An arginine on a helix near the start of the target chain is the landmark of this site, offering a positive charge right beside a patch of hydrophobic side chains. The target is the small subunit of molybdopterin converting factor from Actinomycetes, and the binder is a helical minibinder of 83 residues. Every structure and every effect on binding described here is predicted by computation, not measured.

Target sequence: MQFHFSGLLLRFTGYERSVTVEADSLAEAMRSVRVRFPQLGPVLWDDEGRLRQVHRLIVNGEVVAADTDRPLRDGDEVEFLTAVAGG

Starting binder sequence: SIRALLEEMEELLEELGEVVEEVGPGGLTPEQEALANRVDNVYIRLLDALDEAGSEISAEIMRTFQQQYKIVDDLIAKLEAQQ

Modelled complex:
């Protein structure tokens, strides 16, 4: 699956807009991103490990609940959107 | 306060915007990189403050935050175009 990053998040991914992650679930994918980009941790998650409320988690163009796991496939795309008007 | 942090961010983004216009093929200087790091730090402080405020965030504050986020996206695009 692929993660997409934009805006200020790029400061914390070394300016990589897209990365491929091997994960069979959303929870596994999120954990892999935290390991790969440790500096994203404080930006995306609060001290309790929950996605900050100003962010939206988008899976294949659909807003999903960040606290609910789901299966992922190789073609799936995940994006973090910050302070979105549609959020 | 969130308004104070938004004001600090606005000042930093104005300064960073001028710096990015002057960036050459070698990328950011150490001084320019330090300015970008200050933006990063204020952003994290804003995120903490927005989380603490929760649903009490006014539409005006959220709109200002969104506008600043777009400015950052544009500045990063300019940096990418230069190398």

That arginine is target Arg11, met by Glu33, Asn37 and Asp40 on the binder's second helix. Farther along this helix, Tyr43, Ile44 and Leu47 cover target Leu8 and Val43, while binder Asp48 and Asp51 pair with target Arg52. The binder's third helix runs from target Thr82 and Ala83, past the Gly7 loop, to Arg17. Each step mutates the baseline, meaning the best binder design so far.

Step 1 is Asp73Leu, in the third helix, where the aspartate lies against target Gly7 and hydrogen-bonds to its backbone. Predicted binding is about the same, and the baseline stays. Leucine keeps the contact but cannot make the bond, which suggests that this particular bond is worth little.

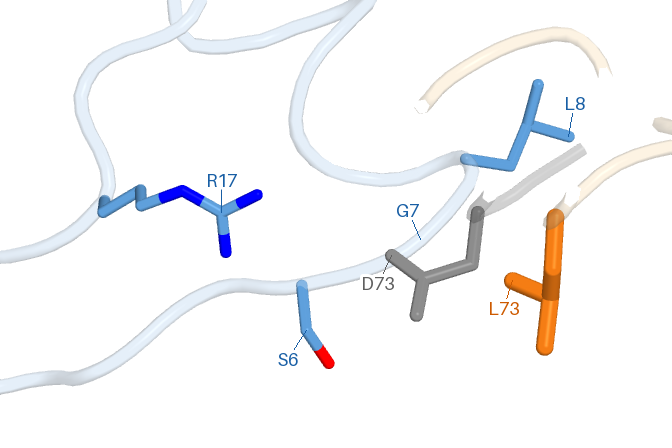
Asp73Leu near target Gly7 and Leu8, with the old side chain in gray, the new one in orange and target residues in blue. Throughout, dashed lines are the polar contacts of just the one model drawn; the description keeps to bonds found in a majority of the models.

Step 2, Gln66Arg, replaces a third-helix glutamine that hydrogen-bonds to the backbone of target Ala83 and Val84 and touches Ala83 and Ala85. The mutant is a comparable predicted binder and is not kept. Arginine rests on target Ala83 and Val84 without those bonds, and binder Asp51 loses its bond to the target Gln53 backbone. These bonds also appear dispensable.

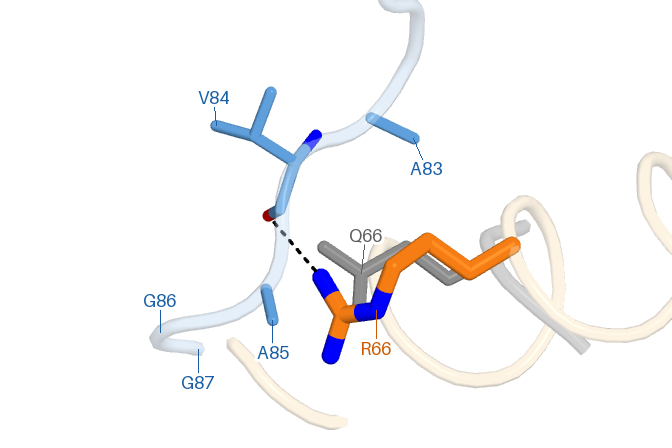
Gln66Arg beside the target stretch from Ala83 to Gly87.

In step 3, Ala36Trp enlarges a second-helix residue that only grazes target Arg11. This makes neither a better nor a poorer predicted binder, so alanine stays. The indole lies against Arg11, while binder Gln66 loses its bond to the target Val84 backbone. Covering more of an already well-attended arginine seems to add little.

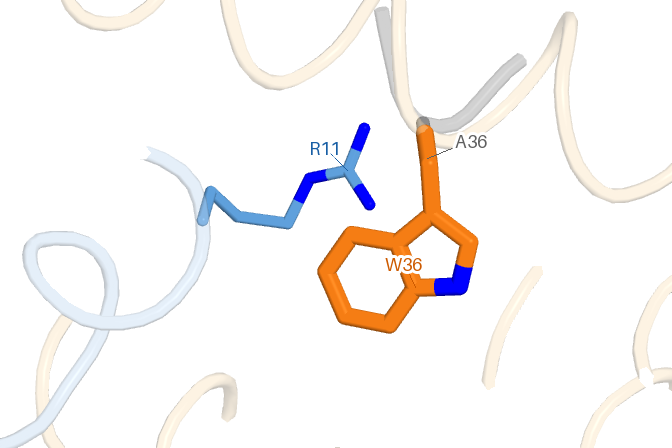
Ala36Trp with target Arg11.

Step 4 makes Ala77Glu, at a third-helix position with no consistent target contact. The result is a better predicted binder and becomes the baseline. Glutamate touches target Gly7, hydrogen-bonds to its backbone and forms a salt bridge with Arg17. Nearby, binder Asp73 switches its backbone bond from target Gly7 to Leu8, and binder Tyr69 and Glu80 gain contact with target Leu8 and Tyr15, respectively. Binder Leu50 and Asp51 let go of target Val54 and Gln53, but the new polar anchor probably outweighs those losses.

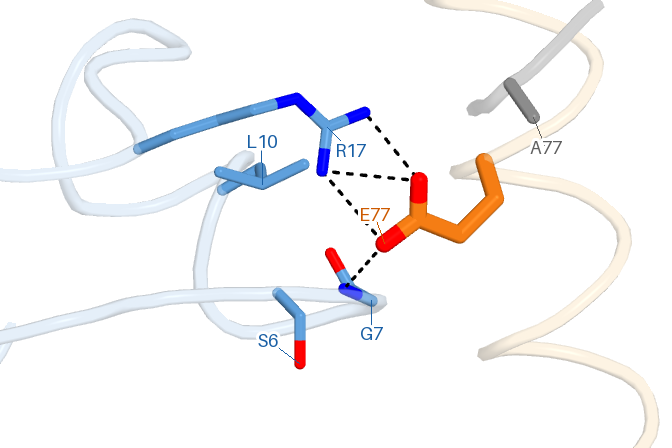
Ala77Glu with target Gly7, Leu10 and Arg17.

Step 5, Glu77Leu, exchanges that partner of target Gly7 and Arg17 for a hydrophobic residue. It gives a poorer predicted binder, and Glu77 is retained. Leucine scarcely reaches Arg17, and the bond from binder Asp73 returns to target Gly7. Taken with the alanine, this implies that the position rewards the carboxylate more than bulk.

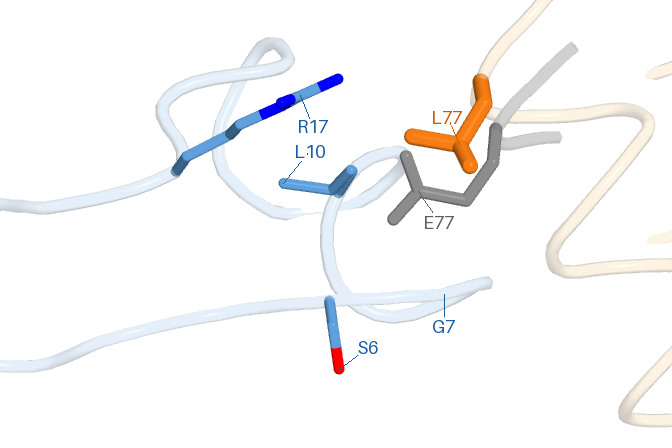
Glu77Leu with target Gly7, Leu10 and Arg17.

Step 6 turns to the second helix with Asp48Leu, where the aspartate forms a salt bridge with target Arg52. The mutant is a far poorer predicted binder and is discarded. Leucine hardly meets Arg52, and the backbone of binder Leu47 loses its hydrogen bond to that arginine. Across the interface, binder Glu77 loses its bridge to target Arg17, so the Asp48 charge pair may help seat the whole binder.

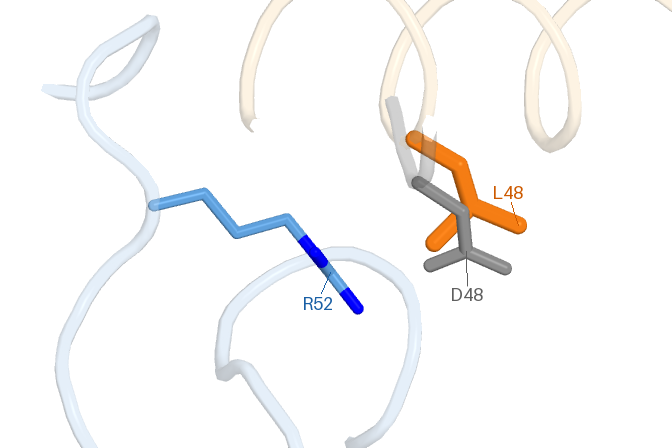
Asp48Leu beside target Arg52.

Step 7 is Ala36Glu, placing an acid where alanine brushes target Arg11. Predicted binding is essentially unchanged, and the baseline stands. Glutamate lies along Arg11 and forms a salt bridge, but binder Glu33 and Asn37 lose their own bonds to it. Although some contacts shift elsewhere, this looks mainly like an exchange of partners, since an arginine has only so many hydrogen-bond donors.

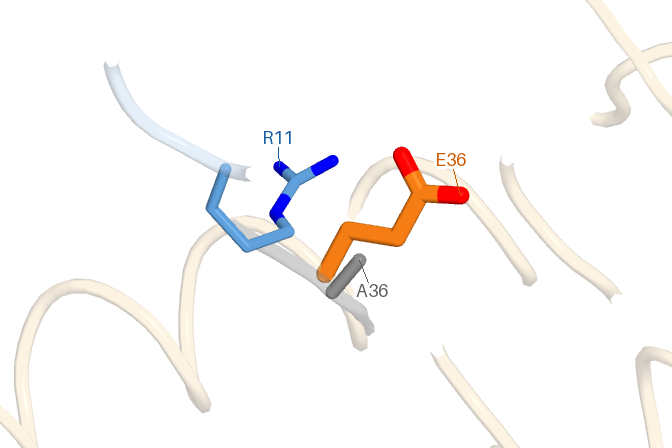
Ala36Glu beside target Arg11.

Step 8, Ala36Asp, puts the shorter acid at the same spot on the fringe of target Arg11. A much poorer predicted binder results, and it is dropped. Aspartate also bridges to Arg11 at the expense of binder Glu33 and Asn37, and binder Asp73 loses its bond to the target Leu8 backbone. Its shorter reach may force a less favorable fit, though the contacts do not fully explain so large a gap between the acids.

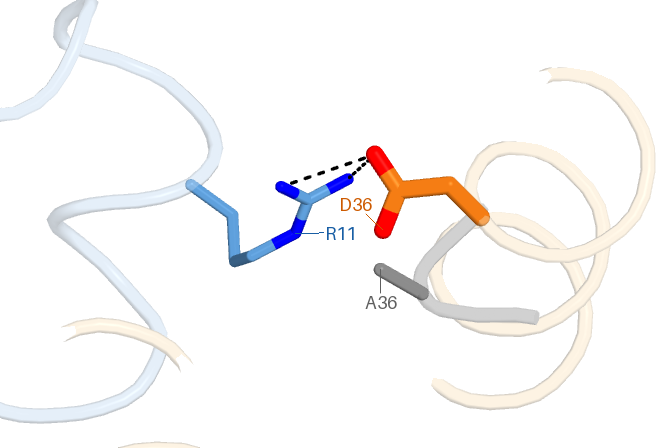
Ala36Asp beside target Arg11.

Step 9 combines Asp40Glu and Phe65Trp. Binder Asp40 bridges to target Arg11 and touches Phe12, while binder Phe65, in the third helix, rests on target Ala83. Together they make a poorer predicted binder, and neither is kept. Glutamate preserves the aspartate's contacts, tryptophan moves onto target Val54 and Thr82, and binder Tyr69 leaves target Leu8. Either larger side chain might disturb the fit, and their effects cannot be separated.

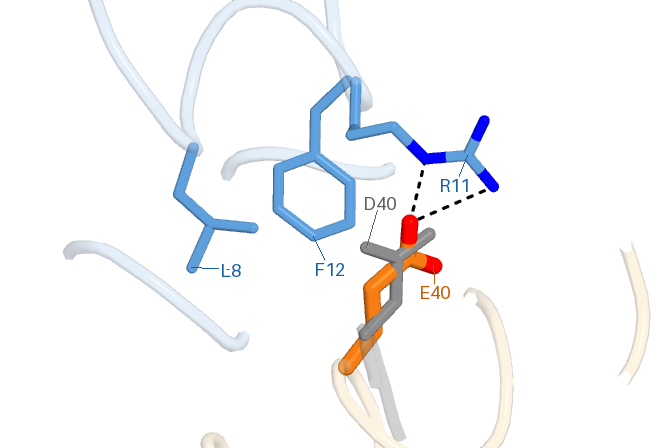
Asp40Glu with target Leu8, Arg11 and Phe12.

Step 10 pairs Tyr69Leu with Ile76Thr in the third helix. The tyrosine covers target Leu8, Thr82 and Ala83, and the isoleucine meets target Gly7, Leu8 and Arg11. This design is a better predicted binder, so both mutations enter the baseline. Leucine touches target Thr82, threonine keeps the isoleucine's partners, and binder Leu50 regains target Val54. Smaller side chains may let the helix settle more comfortably, but neither mutation can be credited alone.

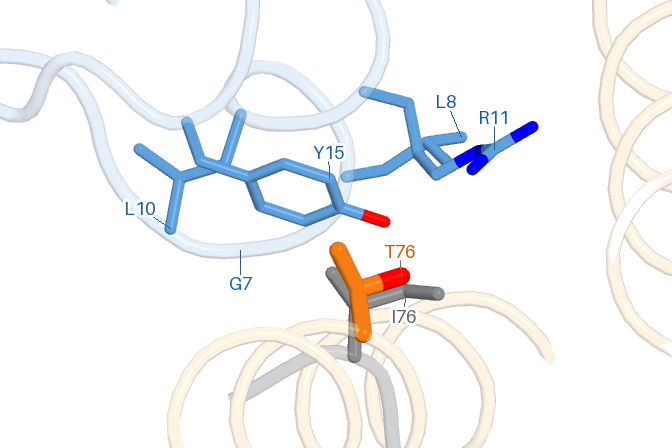
Ile76Thr with target Gly7, Leu8 and Arg11.

Step 11 applies Ala36Glu to this baseline, where alanine still only skims target Arg11. Now the mutant is a poorer predicted binder, and it is set aside. The salt bridge to Arg11 forms again, but binder Asn37 loses its hydrogen bond, and binder Thr76 loses target Leu8 and Arg11. The acid may draw the arginine away from existing partners, at a cost that depends on the surrounding design.

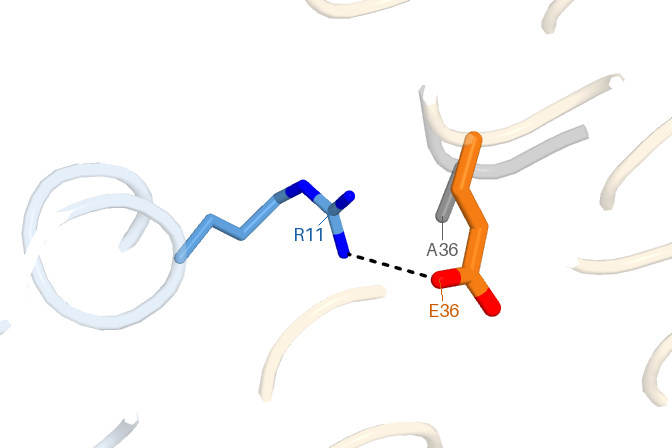
Ala36Glu with target Arg11.

Step 12 revisits Gln66Arg, with the glutamine now resting on target Val84. The two designs are similar predicted binders, and glutamine stays. Arginine hydrogen-bonds to the target Ala83 backbone and touches Ala83 and Gly87. Contacts with this glycine-ended tail may bring little because it is likely to be flexible.

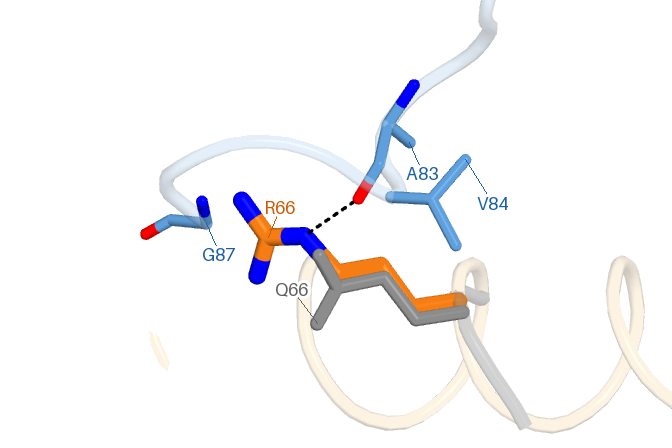
Gln66Arg with target Ala83, Val84 and Gly87.

In step 13, Leu69Val shortens the side chain lying on target Thr82. Predicted binding holds roughly level, leaving leucine in the baseline. Valine reaches both Thr82 and Ala83 of the target, binder Phe65 replaces Leu50 against target Val54, and binder Asp51 comes near the like charge of target Asp46. Either aliphatic residue seems adequate here.

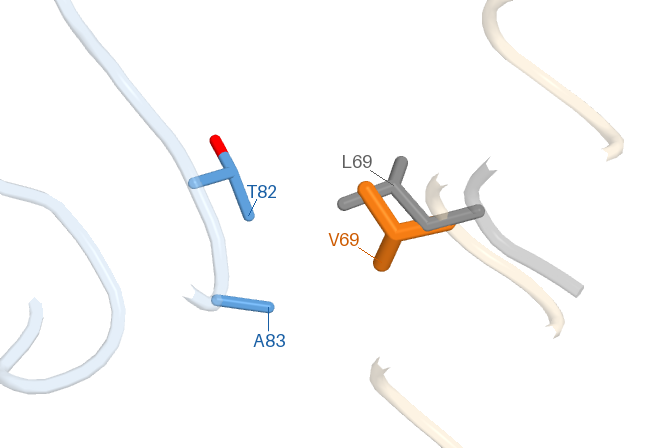
Leu69Val with target Thr82 and Ala83.

Step 14, Glu56Ser, alters a binder loop residue that has no lasting contact with the target. It yields an equivalent predicted binder and is not adopted. Serine makes no stable contact either, as expected for a position outside the interface.

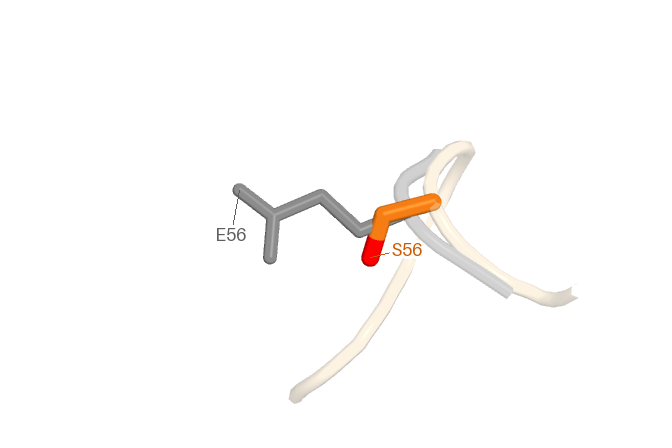
Glu56Ser, with no target residue near enough to be drawn.

Step 15 is Asp73Ser, where the aspartate touches target Gly7 and hydrogen-bonds to the Leu8 backbone. The serine version is a better predicted binder and takes over as the baseline. It keeps both interactions, and binder Glu80 gains contact with target Leu10. A small hydroxyl may supply the bond without the cost of partly burying a charge. That would fit step 1, where leucine sheds the charge but also the ability to bond, and gains nothing.

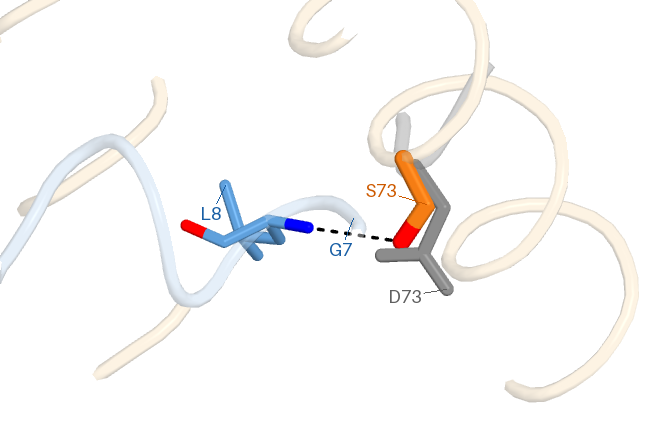
Asp73Ser with target Gly7 and Leu8.

Step 16 brings back Gln66Arg, in a baseline whose glutamine touches target Ala83 and bonds to its backbone. Once more the mutant is about as good a predicted binder, and it is not carried forward. Arginine keeps the contact without the bond, reinforcing the impression that this bond matters little.

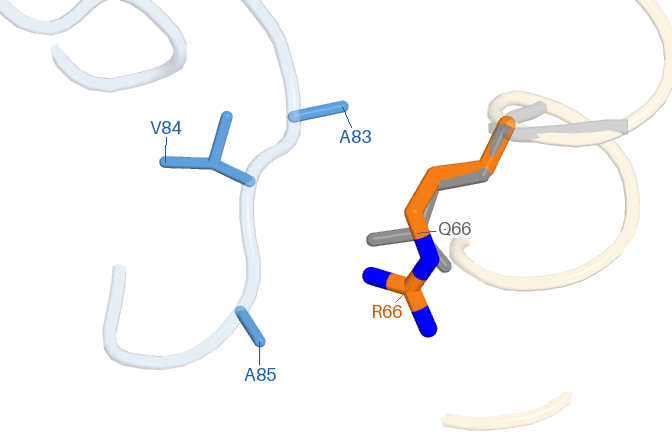
Gln66Arg with target Ala83, Val84 and Ala85.

Step 17 joins Asp51Arg to Ser73Ile. Binder Asp51 lies against target Arg52 in a salt bridge, and binder Ser73 touches target Gly7 and bonds to the Leu8 backbone. The double mutant is a far poorer predicted binder and is rejected. Its placement on the target is too uncertain for new contacts to be read. Arginine would plausibly repel target Arg52, and isoleucine would replace a hydrogen bond with branched bulk, but the share of each is unknown.

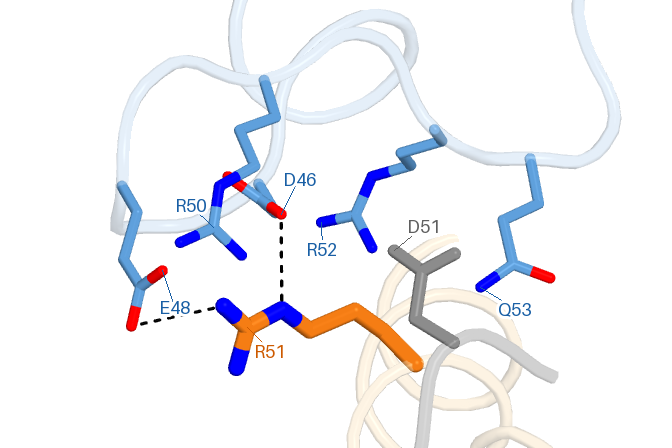
Asp51Arg with target Asp46, Arg52 and Gln53.

Step 18 makes Ala36Leu and Gly54Ala. Binder Ala36 is at the edge of target Arg11, and binder Gly54 sits in a loop with no regular target partner. The pair produces a poorer predicted binder, so the baseline is unchanged. Leucine rests on Arg11, the new alanine still has no partner, and binder Thr76 and Glu80 add contacts around target Leu10, Tyr15 and Arg17. These gains do not explain the decline, which could come from crowding Arg11 or from losing a flexible loop glycine.

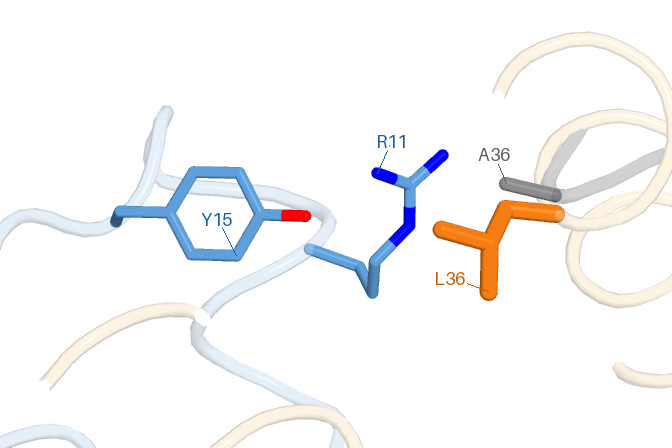
Ala36Leu with target Arg11 and Tyr15.

The best design overall is the one from step 15, carrying Tyr69Leu, Asp73Ser, Ile76Thr and Ala77Glu. It is a far better predicted binder than the starting design, and its interface is modelled with confidence.

Final binder sequence: SIRALLEEMEELLEELGEVVEEVGPGGLTPEQEALANRVDNVYIRLLDALDEAGSEISAEIMRTFQQQLKIVSDLTEKLEAQQ

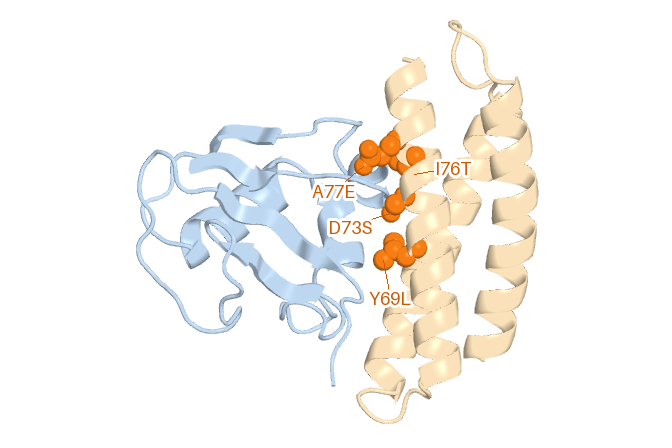
The final complex, with the target in pale blue, the binder in pale orange and side chains that differ from the start as orange spheres.

The predictions favor a binder that pairs acids with the target's arginines around a hydrophobic center. Binder Glu33, Asn37 and Asp40 attend target Arg11, binder Asp48 and Asp51 hold target Arg52, and binder Glu77 and Glu80 meet target Arg17. Single mutations support the acids at 48 and 77 most directly. In the center, binder Tyr43, Ile44, Leu47, Phe65, Leu69 and Val72 cover target Leu8, Phe12, Val43, Thr82 and Ala83, though most of these binder positions are untested. Along the third helix, compact side chains are favored: serine at 73 to bond with the target backbone, and leucine or valine at 69 together with threonine at 76.

The predictions argue against hydrophobic replacements at binder positions 48 and 77. From paired mutations only, they also disfavor enlarging 40 and 65 together, or combining a positive charge at 51 with isoleucine at 73. Binder position 66 accepts glutamine or arginine about equally, and position 36 is best left as alanine, since no added contact from there to target Arg11 improves predicted binding.